The target was an arthropod alpha-actinin-like protein.

Target sequence: MGELRGLKALEAWSRKATDGYKGVKVCNLTTSWRDGLAFCALIHHFRPDLIEFDSLTKENALFNNQLAFSVAAKHLGVTALLDAEDMVTCAEPDLWSVATYLSQFYEVFEGSKHRTTTTDKPSTQPSNH

Starting binder: SLLEYYEKQVEYIRNLPPEEREKVAEEAAEGMSPEMAKQLKQVVKDMGKGEEAYKKILKEMLPPELKYMLQNLFFVAKFLLN

Predicted structure:
Amino acid sequence: MGELRGLKALEAWSRKATDGYKGVKVCNLTTSWRDGLAFCALIHHFRPDLIEFDSLTKENALFNNQLAFSVAAKHLGVTALLDAEDMVTCAEPDLWSVATYLSQFYEVFEGSKHRTTTTDKPSTQPSNH
Amino acid sequence: SLLEYYEKQVEYIRNLPPEEREKVAEEAAEGMSPEMAKQLKQVVKDMGKGEEAYKKILKEMLPPELKYMLQNLFFVAKFLLN
């Protein structure tokens, strides 16, 4: 149970970062990410210049994933570890694959902010860092 | 590229102290079948033997199961033990 604290922190972080985005509700690190909107929302939250979120629809899941993965690789240095077609066709994406992919975003957006002490902070994010 | 990403992560793990590498392998193997756990531990041991042996395995045989094991290993190495 303690060995999964990084997964819970990552889920909570991504849920908070995507809160308020239409059509996006992060409830897990698997099925919530299938339609690509959560990935796009995550990118937009930190870099609104890279994603035109309001133009996206849940029905274009393949496009949404392709857009997120390509934008993240090109502009954020986040390696495309996931396949957009697999996200759309797989009923339950692999937990560790999604978590590893998301951890790259965490490093890019939060990498300089907390490193030294207990990393398992309460789900309430302290500040807008 | 994807291959470059895996090579960088492997290099990170190879540079861990041997005791830390074993801890990472044990944590990443938790919940795996006995066969997968044995494969993962052998892959981690091969990382310590030399760059060429590991690169050959990665390039010639990268079945989906190995991809899953490696991504779990990378996550554990960076986020569950550090």

All structures and effects described here are computational predictions, and real binding may differ.

The first step changed the binder at E27→H and L80→V, and predicted binding was reduced. Both original residues faced the target's E3: L80 rested against it from helix 5, while E27 grazed it from helix 2. The shorter valine may have lost that reach, but the variant could not be placed reliably, and neither change was tested alone. The starting design remained the baseline.

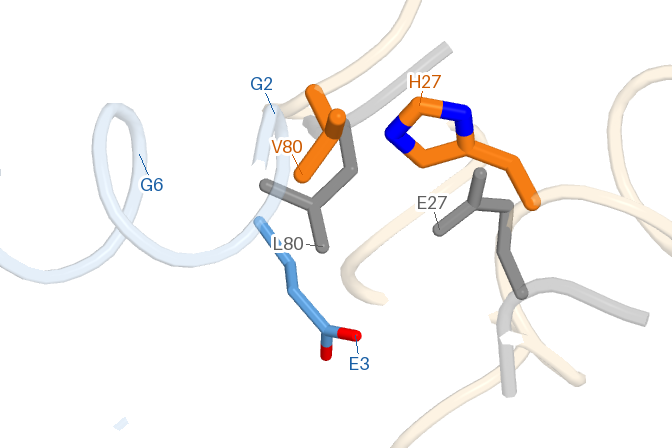
L80→V and E27→H, with old side chains in gray, new ones in orange, and target G2, E3 and G6 in blue. These views use one predicted model apiece and draw its polar contacts as dashes; a bond that most other predictions lack is treated as absent in the text.

Next, F75→Y with L81→F was predicted to weaken binding greatly. In helix 5, the binder's F75 had nestled among target G6, L7, L10, W96, A99 and S103, whereas its L81 had no consistent partner. Adding a hydroxyl in such a nonpolar pocket can be costly, but with no convincing binding mode, its effect could not be separated from that of the bulkier residue at 81.

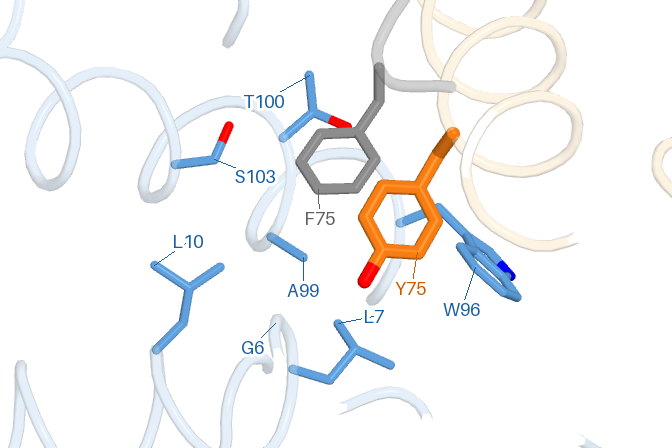
F75→Y among target L7, L10, W96, A99 and S103.

Predicted affinity was also much lower with E27→R, E30→D, Y68→H and F79→V. The binder's Y68 had lain against target D94 and W96, and its F79 against S103, so shrinking both plausibly cost helix 5 some packing. The other changes reversed one negative charge near target E3 and kept another. No dependable complex emerged to show which mattered.

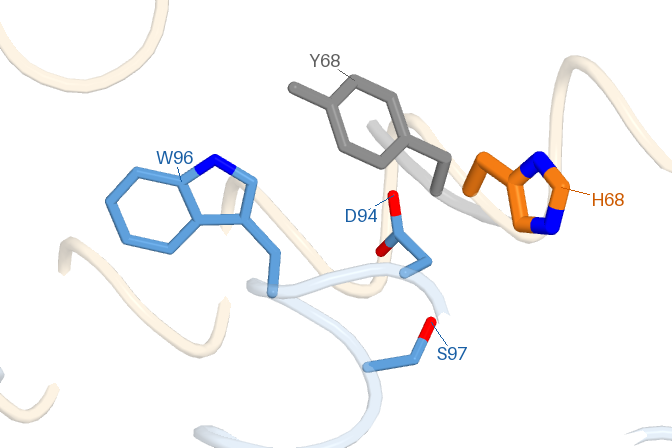
Y68→H overlaid on the baseline pose, beside target D94, W96 and S97.

On its own, M61→D was predicted to impair binding. This binder loop residue had no stable contact with the target, so the contacts did not explain why trading a hydrophobic side chain for a charged one left the binder's placement uncertain.

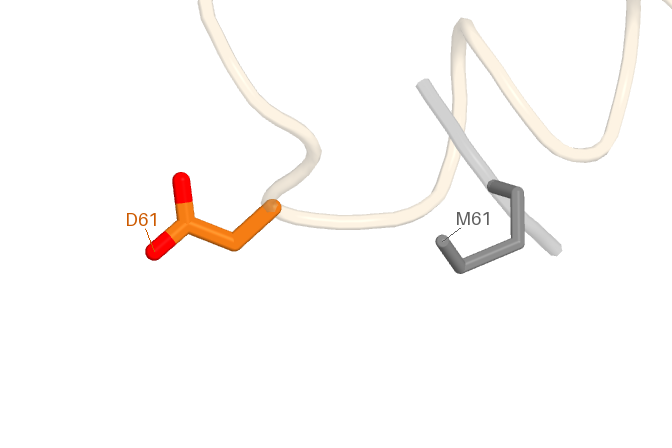
M61→D overlaid on the baseline pose, with no target residue near enough to show.

The step combining Y5→K, E30→Y, K67→Y and L80→Q was predicted to be strongly deleterious. From helix 1, the binder's Y5 had covered target T79, L81 and Q104, a patch that a flexible, charged lysine would probably suit less well than a ring. Binder L80 had also met target E3, and K67 had brushed target L81, so the loss of a well-defined complex could have had several causes.

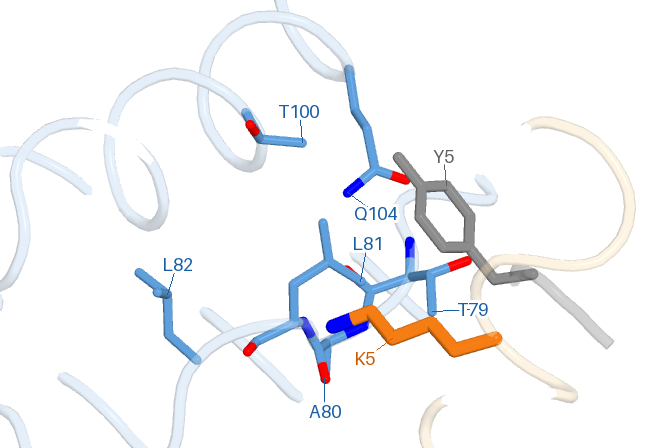
Y5→K superimposed on the baseline pose, near target T79, L81 and Q104.

With K67→N alone, predicted binding was reduced. The lysine, in binder helix 5, had only skimmed target L81, yet the variant found no clear docking position. Its length or charge may have mattered, though so light a contact offered little explanation.

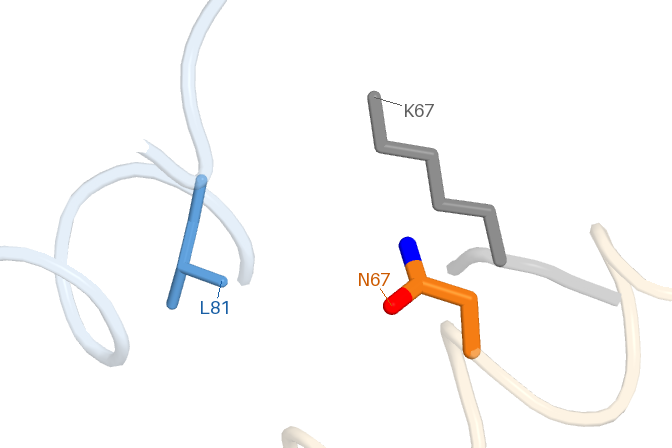
K67→N beside target L81.

Pairing K67→V with F75→Y was predicted to weaken binding. These changes affected the light contact with target L81 and the ring seated between target L7 and W96, and the new arrangement was unresolved. Valine's branched side chain is a poor helix former, which may have contributed. The starting design was still the baseline.

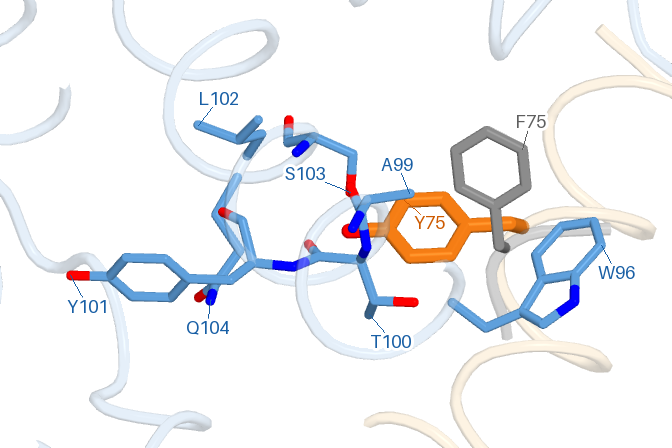
F75→Y overlaid on the baseline pose, with target W96, A99, T100 and S103.

Then came I57→L with Q71→H, and predicted affinity was higher. Like the glutamine, binder H71 hydrogen-bonded to target S97 and kept a backbone hydrogen bond with T100, but its packing shifted from T100 to W96. A flat ring that can both hydrogen-bond and lie against tryptophan seemed well suited there. Binder residue 57, in helix 4, had no regular target contact before or after, though an indirect contribution remained possible. Both changes entered the baseline.

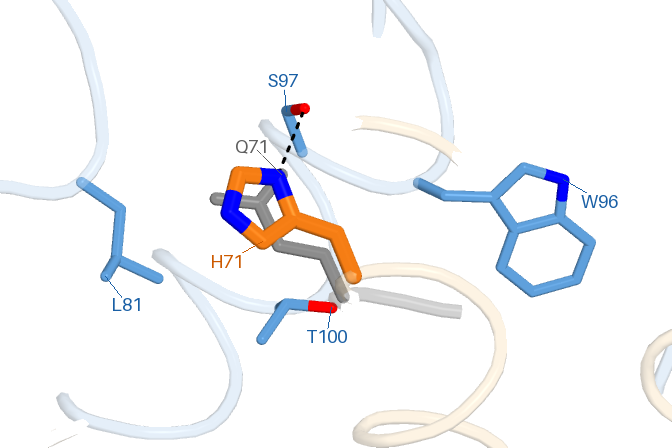
Q71→H with target L81, W96, S97 and T100.

The single change V76→T was predicted to improve binding. The valine in binder helix 5 had not engaged the target consistently, while threonine just reached target E3. Swapping a methyl for a hydroxyl preserves size and may have suited this polar edge, although the contact was too faint to be a full explanation. T76 was carried forward.

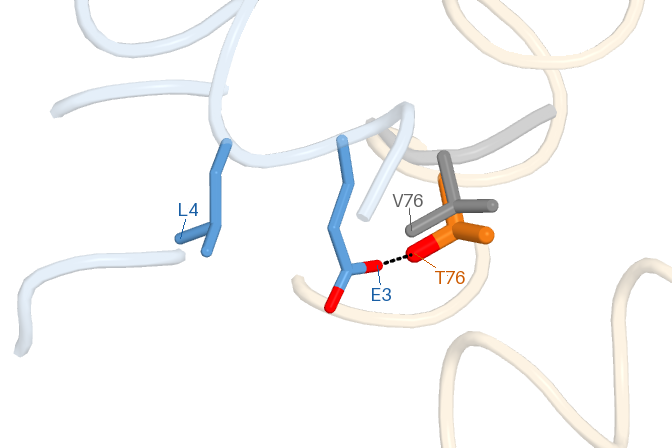
V76→T near target E3 and L4.

After V24→I, predicted binding was essentially unchanged. Neither side chain at this position in binder helix 2 made lasting contact with the target, consistent with a conservative change away from the interface. The baseline kept valine.

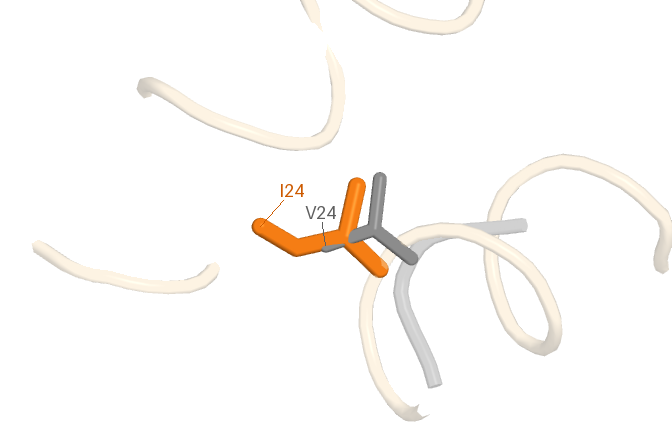
V24→I, with no target residue close enough to draw.

E30→K was likewise predicted to be neutral. In the baseline this binder loop glutamate now leaned on target M1, which the lysine only brushed. That a charge reversal mattered so little suggested no strong electrostatic preference here, and it was not kept.

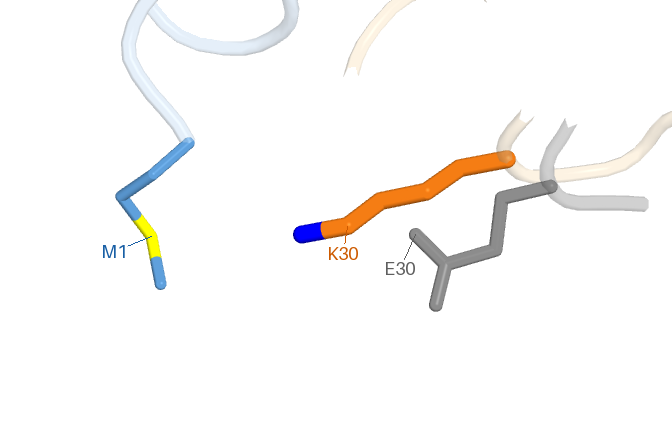
E30→K beside target M1.

Together, A28→L and F74→N were predicted to impair binding severely. Binder A28 had been in glancing contact with target E3, and F74 with target T100, hardly enough to account for the loss of a credible complex. Enlarging a small residue in helix 2 while removing a ring from helix 5 might instead have disturbed the binder's own packing.

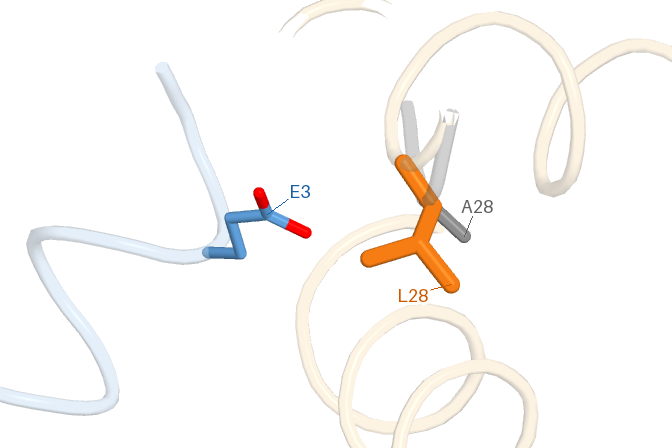
A28→L superimposed on the baseline pose, near target E3.

The next step introduced K49→S, L58→I, M61→D and F75→Y, and was predicted to strengthen binding. Binder Y75 stayed against target L7, W96, A99 and S103, gave up G6 and L10, and now lay against R5 and hydrogen-bonded to its backbone. Binder positions 49, 58 and 61 had no persistent target contacts in either design.

Finding a polar partner may have made tyrosine acceptable in the pocket. However, F75→Y had appeared in two unfavorable combinations, and M61→D had been unfavorable alone, so their effects probably depended on the surrounding sequence, which by now included H71 and T76. No single change could be credited, and all four joined the baseline.

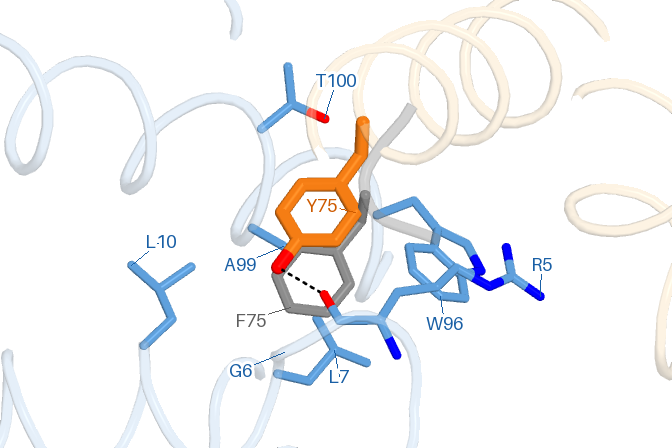
F75→Y among target R5, G6, L7, L10, W96 and A99.

Against that baseline, Y6→L, A28→L, Y68→K and N82→V gave much lower predicted affinity. Binder Y6, A28 and N82 had only grazed target L81, R5 and Q125, respectively, while Y68 rested on D94. A lysine might in principle pair with that aspartate, but there was no trustworthy placement to support this or to assign the loss.

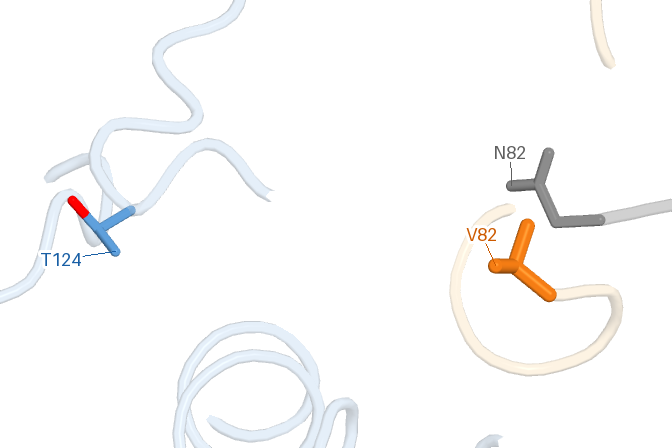
N82→V beside target T124.

Predicted binding was sharply reduced by L2→Q with E27→R. Binder L2 had made a hydrophobic contact with target L81, and E27 a backbone hydrogen bond with target R5. Glutamine would make the first site more polar, and arginine would bring a like charge toward R5. Either could have hurt, but the variant's geometry was too uncertain to tell.

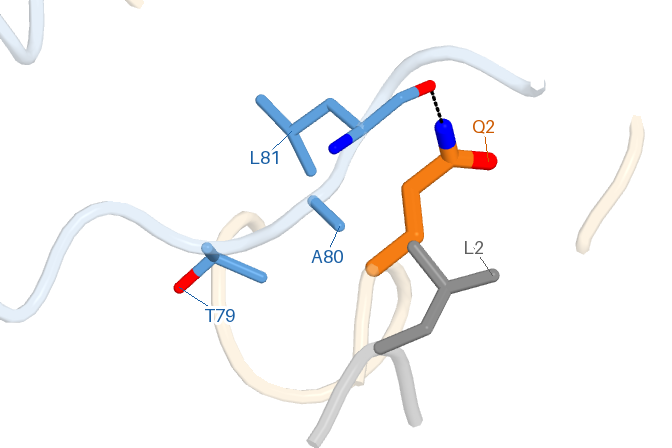
L2→Q near target T79, A80 and L81.

The pair E27→Y and H71→N was predicted to be highly deleterious, and no definite binding mode remained. Asparagine can hydrogen-bond, but it lacks the ring that binder H71 had set against target W96 and S97. The tyrosine, meanwhile, added bulk next to target R5, so either site might have been responsible.

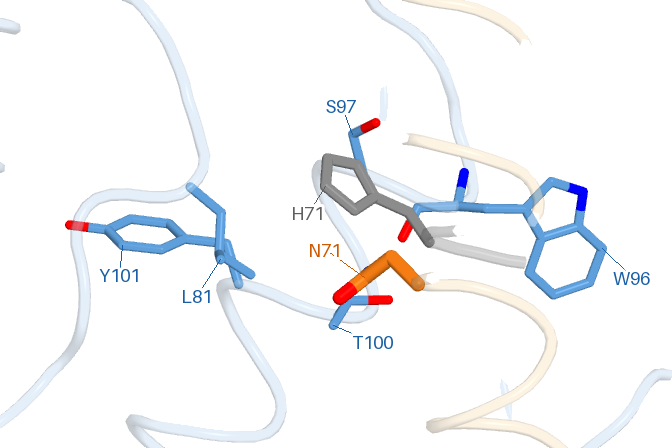
H71→N overlaid on the baseline pose, with target W96, S97 and T100.

Y5→R with E30→D was predicted to weaken binding markedly. Binder E30 had only just reached target R5, whereas Y5 still covered target T79, L81 and Q104. As with lysine earlier, a positive residue at binder position 5 coincided with an ill-defined complex. That suggested a preference for the ring, although neither replacement was made alone.

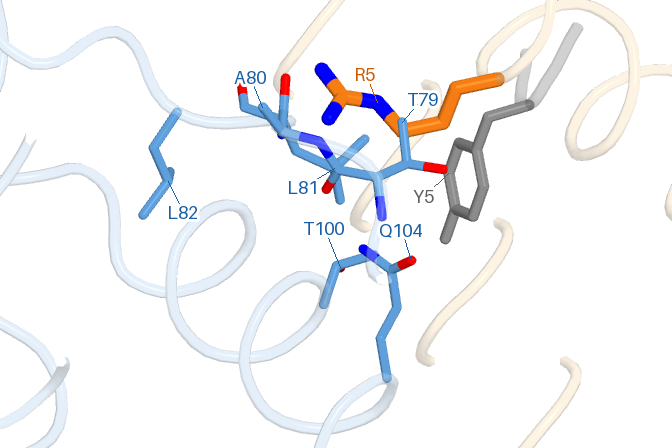
Y5→R superimposed on the baseline pose, near target T79, L81 and Q104.

With Y68→W, predicted affinity was far lower. Where the binder's tyrosine had rested on target D94, tryptophan also hydrogen-bonded to it and reached W96. Binder Y75 even gained a hydrogen bond to the backbone of target G6 and contact with L10. These contacts did not explain the loss, a reminder that a richer-looking interface need not be a more favorable one. The baseline kept Y68.

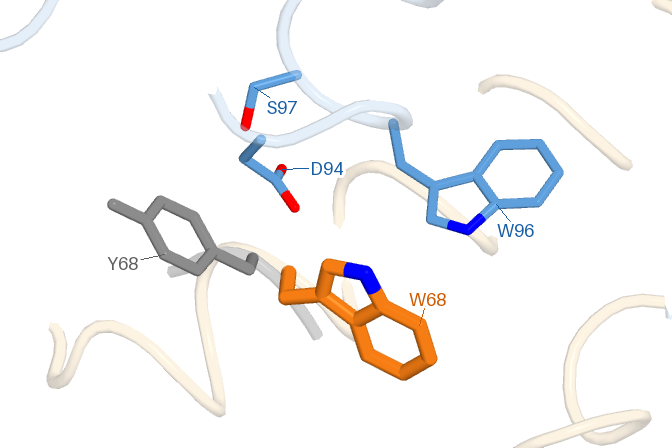
Y68→W with target D94, W96 and S97.

The best design was therefore the one from the thirteenth step, carrying K49→S, I57→L, L58→I, M61→D, Q71→H, F75→Y and V76→T. Its predicted binding was greatly improved over the start, and its interface was modelled with confidence.

Final binder: SLLEYYEKQVEYIRNLPPEEREKVAEEAAEGMSPEMAKQLKQVVKDMGSGEEAYKKLIKEDLPPELKYMLHNLFYTAKFLLN

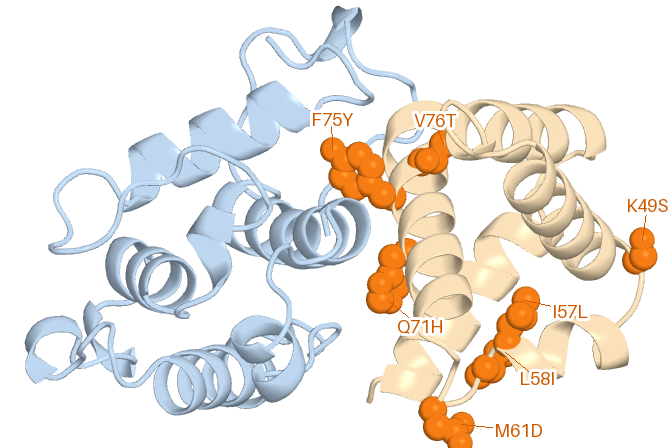
The final complex, with the target in pale blue, the binder in pale orange, and side chains that differ from the start as orange spheres.

For this target, the predictions favored a binder that laid helix 5 along the target helix bearing W96, S97, T100 and S103. At the center was an aromatic residue at binder position 75, between target L7, W96 and A99, with tyrosine accommodated when it could hydrogen-bond to the backbone of R5. Beside it, position 71 suited a hydrogen-bonding side chain for target S97, and histidine also offered a ring to W96. Tyrosine at binder position 68, against target D94, was much preferred to tryptophan.

Around this center, target R5 was held by hydrogen bonds from binder N72 and the small, polar T76, a backbone hydrogen bond with E27, and packing from F79. The binder's positive K67 and K78 formed salt bridges with target D86 and E107, respectively. From helix 1, hydrophobic L2 and aromatic Y5 covered the patch around target L81.

The predictions argued most directly against asparagine at binder position 67 and tryptophan at 68. On the less certain evidence of combined changes, they also disfavored a polar residue at 2, a positive charge at 5, leucine at 28, asparagine at 71 or 74, and replacement of E27 or L80.